# A minibinder against a minor tail protein

The surface our binder covers on this minor tail protein is a helix rich in alanine and isoleucine, a set of strands beside it, and their neighboring loops.

Target sequence: MGATSAHQIAICNAIAAAGNTIKPCSGDPGTGTNAANVIASTPASFNTTWPTATDGSGGDAGYAVSQGSAGTLQIPASAVVSHYAIFNGSTYLRGHALDTPITVGGSPVNIDITPKTRYKGGQ

Starting binder, 67 residues: MTSEEFDEALDEKDGEVTLRDKDGNTITFSITSDLVASFSSDSMAALANFFRMLEDDDDDDDFTIID

Structure prediction before any mutation:
Amino acid sequence: MGATSAHQIAICNAIAAAGNTIKPCSGDPGTGTNAANVIASTPASFNTTWPTATDGSGGDAGYAVSQGSAGTLQIPASAVVSHYAIFNGSTYLRGHALDTPITVGGSPVNIDITPKTRYKGGQ
Amino acid sequence: MTSEEFDEALDEKDGEVTLRDKDGNTITFSITSDLVASFSSDSMAALANFFRMLEDDDDDDDFTIID
Repeated sequence: MGATSAHQIAICNAIAAAGNTIKPCSGDPGTGTNAANVIASTPASFNTTWPTATDGSGGDAGYAVSQGSAGTLQIPASAVVSHYAIFNGSTYLRGHALDTPITVGGSPVNIDITPKTRYKGGQ
Repeated sequence: MTSEEFDEALDEKDGEVTLRDKDGNTITFSITSDLVASFSSDSMAALANFFRMLEDDDDDDDFTIID
């Protein structure tokens, strides 16, 4: 059974289902057991809802994509948000760079993060 | 391993594949004909590393398919 759109979608859904807790990061959260660079936001995290994945387009062409519901986090003054990390409860799973990093000025600000999970199988 | 190798193994194993990482942890993936897919593992860290590999399409030797 090859990497059809339907199979890519099913696999993407399974990856997304592994965890839905989102935390902001000031840098790459890394590949270790614990996420690096997690920012102490208010609230500390939000839970996204992953829709059923669909075929991606543009920069995601060829991937199945699940774009999770956006959540709002208040970021402390002087922080830079460049990434987010995805958790299952307290267990770090994986991270992603934001399309555009956000530099917070002298006062805390609310930001919205729209997390994304994608999967592309072999030919 | 690559996503292509993973997909080929799924076809060969009739929708159920077990993998082992370099530390001996296992990951089981299954997908039914109704396209219901699941992952399970004895190690969340191994599962996280596997998801990172699949999402980035990174070709490395950390995972081996087992029977």

Every structure and outcome here is computed, and none is measured in an assay.

The binder lays its strands against the target helix, its second helix across to the target strands, and its first helix near the target's C-terminal end. We compare each design with the incumbent, the best so far, and only improvements carry forward.

## The binder's helices

We begin with leucine 10 to tyrosine and leucine 54 to phenylalanine, and the calculation suggests poorer binding. Binder Leu54 rests on target Ile15 and Tyr119, while Leu10 grazes target Ile11. Aromatic rings may crowd these sites, but the variant has no reliable placement to check.

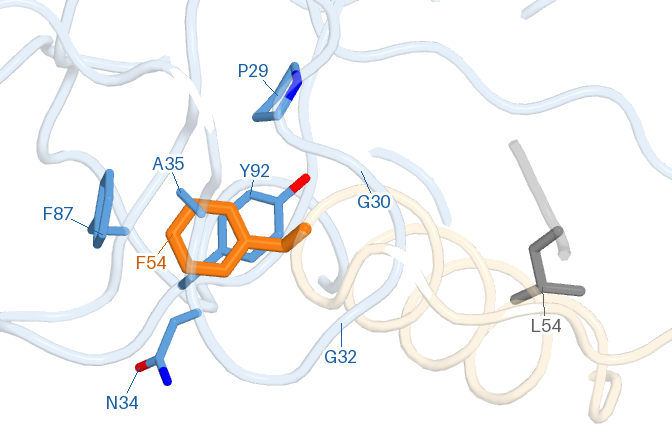
Leucine 54 to phenylalanine, overlaid on the earlier pose, with the old side chain gray, the new orange, and target residues including Phe87 and Tyr92 blue. Throughout, dashed lines are the polar contacts of just the one model drawn; the text goes by what most predictions agree on, which may be fewer bonds.

Phenylalanine 51 to leucine is a probable improvement. The ring touches target Ile15 and Ala18; leucine keeps only Ile15, which binder Phe39 now also reaches. A smaller hydrophobic side chain may let its neighbors settle closer. This becomes the incumbent.

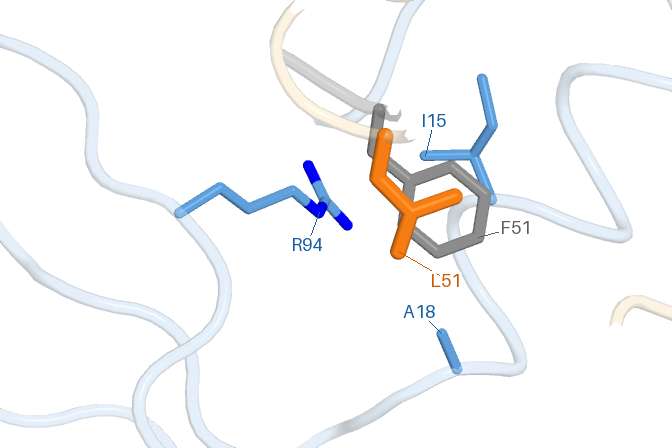
Phenylalanine 51 to leucine, with target Ile15, Ala18 and Arg94.

The predicted effect of aspartate 7 to proline with alanine 48 to threonine is strongly detrimental. In the incumbent, Asp7 hydrogen-bonds to target Tyr119 and Ala48 sits against target Leu93. No dependable pose emerges, perhaps because proline disrupts the first helix or branched threonine fits the second poorly.

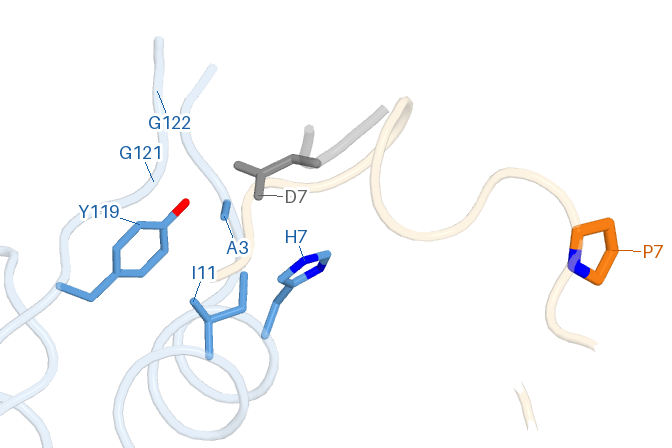
Aspartate 7 to proline, overlaid on the earlier pose, with target Tyr119, Gly121 and Gly122.

With serine 30 to threonine, leucine 51 to phenylalanine, arginine 52 to lysine and leucine 54 to aspartate, predicted binding falls far below the incumbent's. Binder Arg52 hydrogen-bonds to the backbone of target Thr31 and Leu93, which lysine may struggle to bridge, and aspartate puts charge at a hydrophobic contact. The pose is uncertain, and we cannot separate the causes.

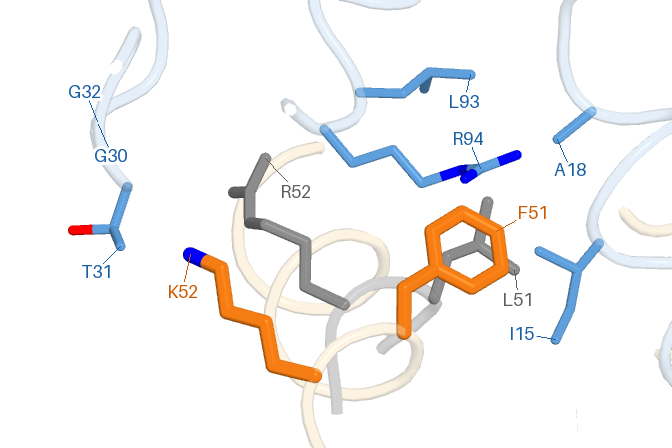
Arginine 52 to lysine and leucine 51 to phenylalanine, with target Ile15, Thr31 and Leu93.

## The binder's sheet

Modelling phenylalanine 29 to glutamate with phenylalanine 39 to glycine suggests much poorer binding. These rings cover target Ile11, Ala14 and Ile15. Swapping one for a charge and removing the other plausibly uncovers that hydrophobic patch, and no convincing complex results.

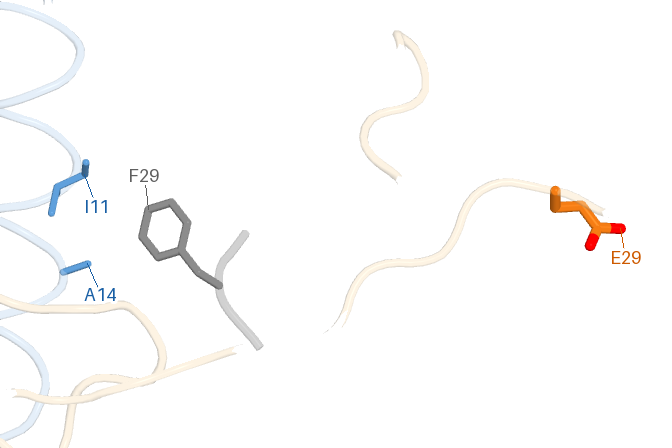
Phenylalanine 29 to glutamate, overlaid on the earlier pose, with target Ile11 and Ala14.

## Around the target's loops

Asparagine 49 to alanine with aspartate 58 to alanine is a probable wash. Binder Asn49 only brushes target Thr31, and neither Asp58 nor the alanines hold a lasting contact, so little seems at stake. The incumbent stays.

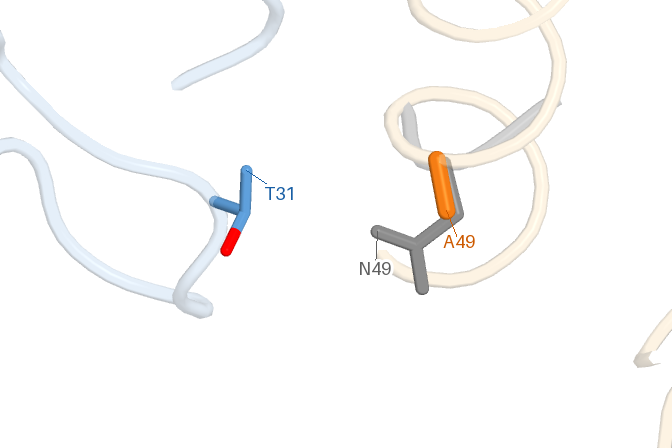
Asparagine 49 to alanine, with target Thr31.

The computed effect of glutamate 4 to aspartate with leucine 10 to histidine is a large loss. Binder Glu4 lies against target Gly122 and Gln123, and Leu10 against target His7. Shorter reach or added polarity could be responsible, though the variant's placement is unresolved.

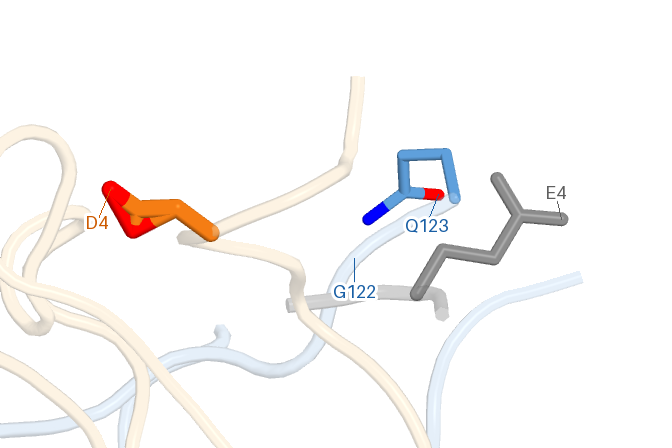
Glutamate 4 to aspartate, overlaid on the earlier pose, with target Gly122 and Gln123.

With serine 3 to leucine, isoleucine 27 to valine, aspartate 56 to glutamine and isoleucine 65 to valine, the binder likely ranks above the incumbent. Only position 3 steadily touches the target, where leucine adds Gly121 to serine's contact with Tyr119. That packing may help, but no mutation is tested alone. All four carry forward.

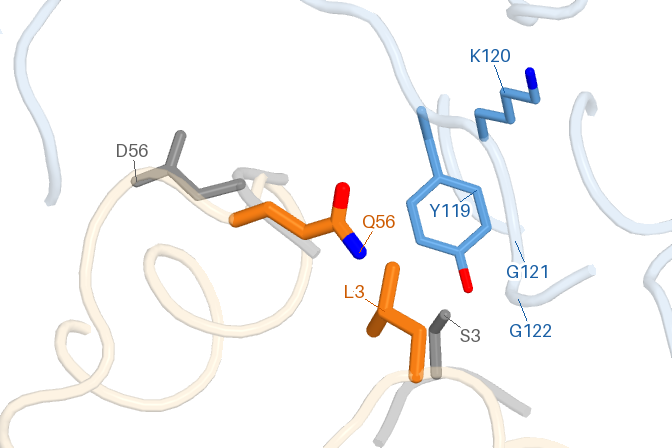
Serine 3 to leucine and aspartate 56 to glutamine, with target Tyr119 through Gly122.

## The second helix and its neighbors

Evaluating glutamate 55 to aspartate predicts essentially unchanged binding. The shorter acid gives up target Ile15 but keeps the salt bridge to target Arg94, so charge may matter more than reach. We keep glutamate.

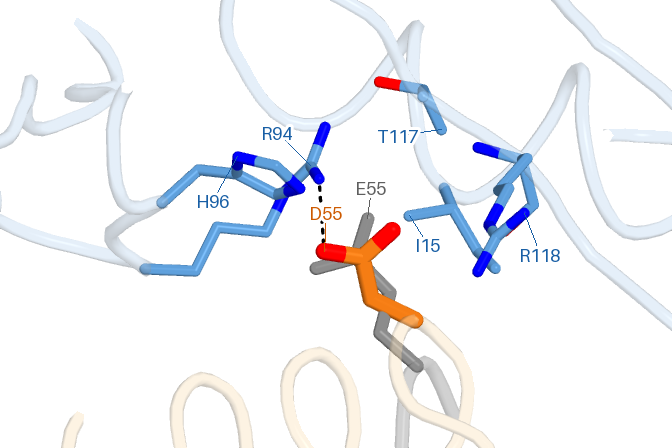
Glutamate 55 to aspartate, with target Ile15 and Arg94.

Leucine 51 to phenylalanine, now alone, is a probable impairment, and a large one. The ring trades target Leu93 for Ala18. Meanwhile binder Ala37 loses target Ala10, Phe39 loses target Ile15, and Arg52 loses its hydrogen bond to the target's Gly32 backbone. Both directions of this swap suggest that the ring props the surfaces apart.

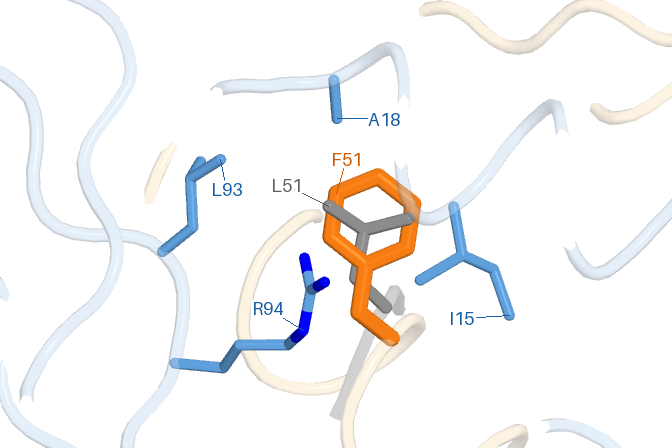
Leucine 51 to phenylalanine, with target Ile15, Ala18 and Leu93.

The expected effect of aspartate 7 to phenylalanine, leucine 35 to glutamine, alanine 48 to methionine and leucine 54 to tyrosine is severely unfavorable. Binder Asp7 bonds to the backbone of target Gly122, and Leu35 covers target Ala6. Reversing their polarity may spoil both contacts, while the larger residues may crowd target Leu93 and Ile15. No trustworthy pose settles it.

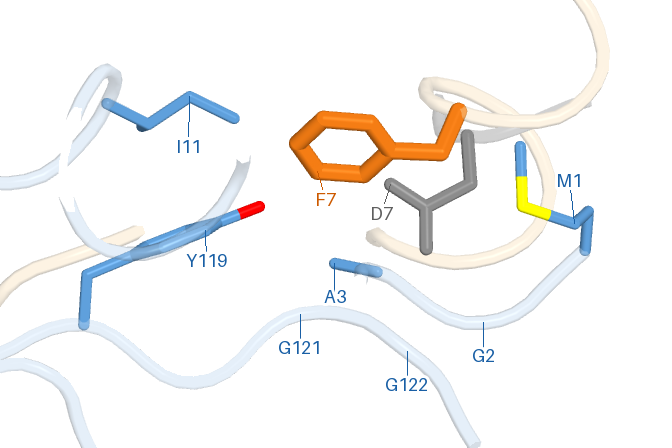
Aspartate 7 to phenylalanine, overlaid on the earlier pose, with target Tyr119 and Gly122.

With isoleucine 31 to valine and leucine 54 to aspartate, the design likely ranks far below the incumbent. Valine trims a side chain touching target His7 and Ala10, and aspartate again replaces the leucine on target Ile15 and Tyr119. Burying charge is a plausible cost, although the new contacts are uncertain.

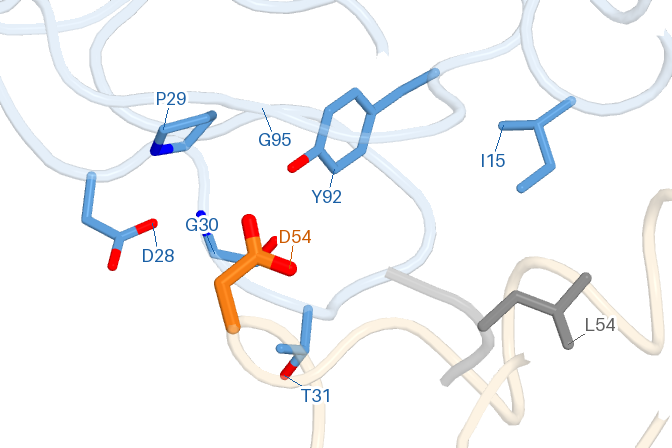
Leucine 54 to aspartate, overlaid on the earlier pose, with target Ile15, Thr31 and Tyr92.

## The target helix and the Thr31 loop

Modelling phenylalanine 29 to leucine suggests better binding. Both side chains meet target Ile11, and binder Ile31 now shifts from target Ala10 onto Ile11 too. A compact hydrophobic residue may let the sheet sit more snugly. We carry it forward.

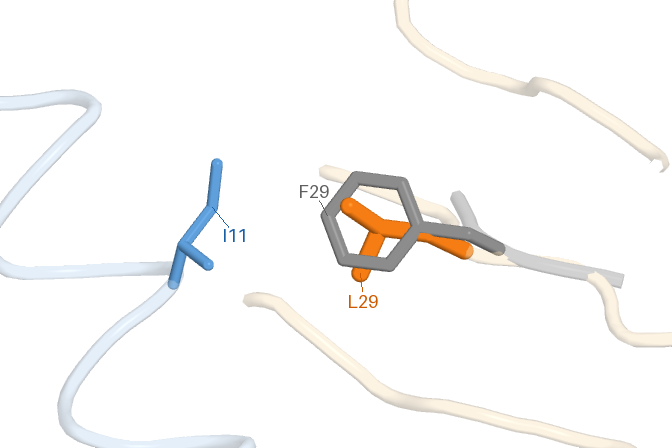
Phenylalanine 29 to leucine, with target Ile11.

Isoleucine 31 to leucine with aspartate 58 to isoleucine is a probable gain. Position 31 moves from target Ile11 to His7, and Ile58 finds target Thr31, where aspartate has no stable contact. Either change in packing could help, and both join the incumbent.

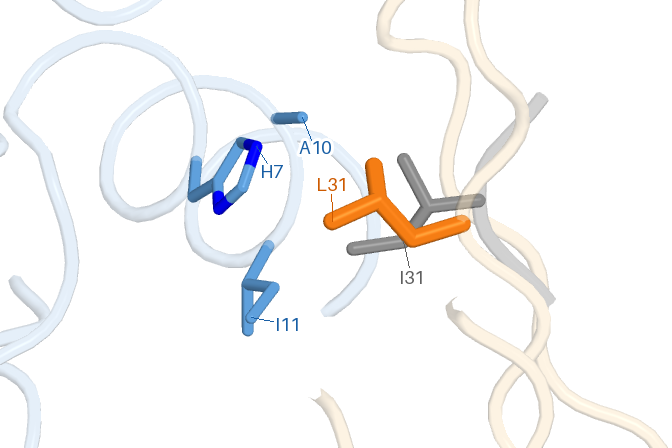
Isoleucine 31 to leucine, with target His7, Ala10 and Ile11.

The predicted effect of phenylalanine 50 to leucine with aspartate 60 to asparagine is favorable. Neither new residue holds the target, and Asp60's hydrogen bond to target Thr31 disappears, so their contacts don't explain it. Elsewhere, binder Asp7 and Arg52 regain hydrogen bonds to target Tyr119 and Gly32, respectively. We keep both mutations.

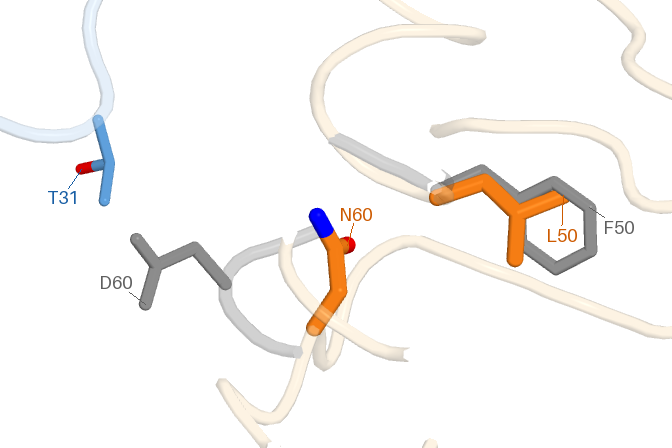
Aspartate 60 to asparagine and phenylalanine 50 to leucine, with target Thr31.

With leucine 10 to lysine and leucine 35 to arginine, the binder likely falls far behind the incumbent. Lys10 meets target Ile11 more fully than leucine does, but Arg35 abandons target Ala6 and only skims Ala10. Long, charged side chains seem ill suited to this largely nonpolar face.

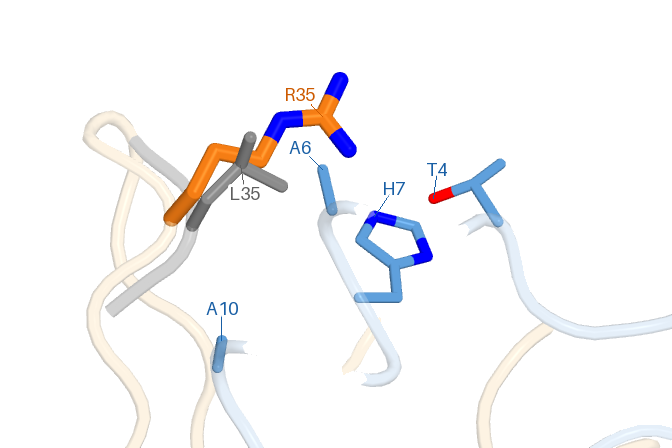
Leucine 35 to arginine, with target Ala6, His7 and Ala10.

Evaluating leucine 29 to methionine, alanine 37 to glutamate, alanine 48 to glycine and leucine 51 to serine predicts much poorer binding. Met29 retains target Ile11, and Glu37 gains a hydrogen bond to target Asn13 while losing Ile11. But Gly48 and Ser51 scarcely reach target Leu93, and serine only grazes target Ile15. Lost hydrophobic packing probably outweighs the new bond.

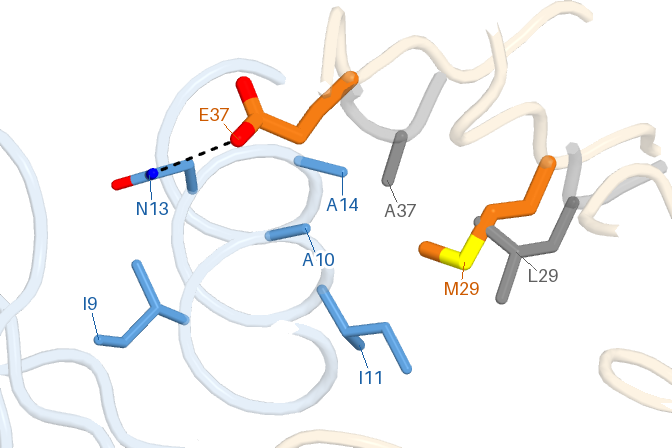
Alanine 37 to glutamate and leucine 29 to methionine, with target Ala10, Ile11 and Asn13.

## The whole interface

The best design is the one that adds Leu50 and Asn60 to the earlier retained mutations. It is predicted to bind far better than the start, with a confidently modelled interface.

Its sequence: MTLEEFDEALDEKDGEVTLRDKDGNTVTLSLTSDLVASFSSDSMAALANLLRMLEQDIDNDDFTVID

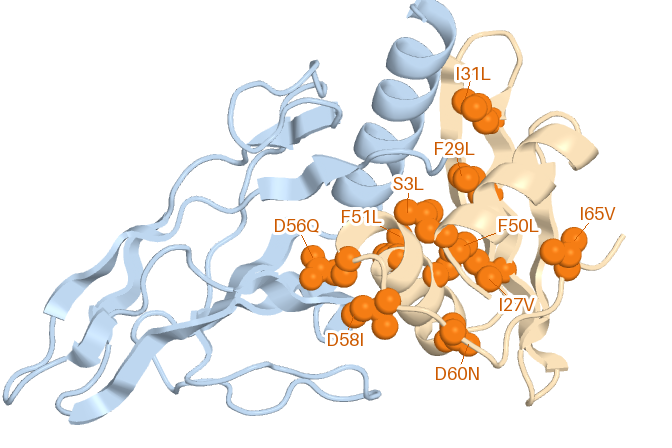
The final complex, with the target pale blue, the binder pale orange, and side chains that differ from the start as orange spheres.

So what does this target want? Along its helix, the predictions favor hydrophobic cover from binder Leu29, Leu31, Leu35, Ala37, Phe39, Leu51 and Leu54, with small Ala48 against target Leu93 next door. The clearest lessons are at 29 and 51, where single mutations favor leucine over phenylalanine.

Around that core, they favor polar partners: binder Asp7 for target Tyr119 and Gly122, Arg52 for the target backbone, and either acid at 55 for target Arg94.

They disfavor phenylalanine at 51. Less certainly, because those mutations come in groups, they also disfavor charges on the hydrophobic face, aromatic rings at 54, proline in the first helix, and shrinking core side chains to glycine or serine.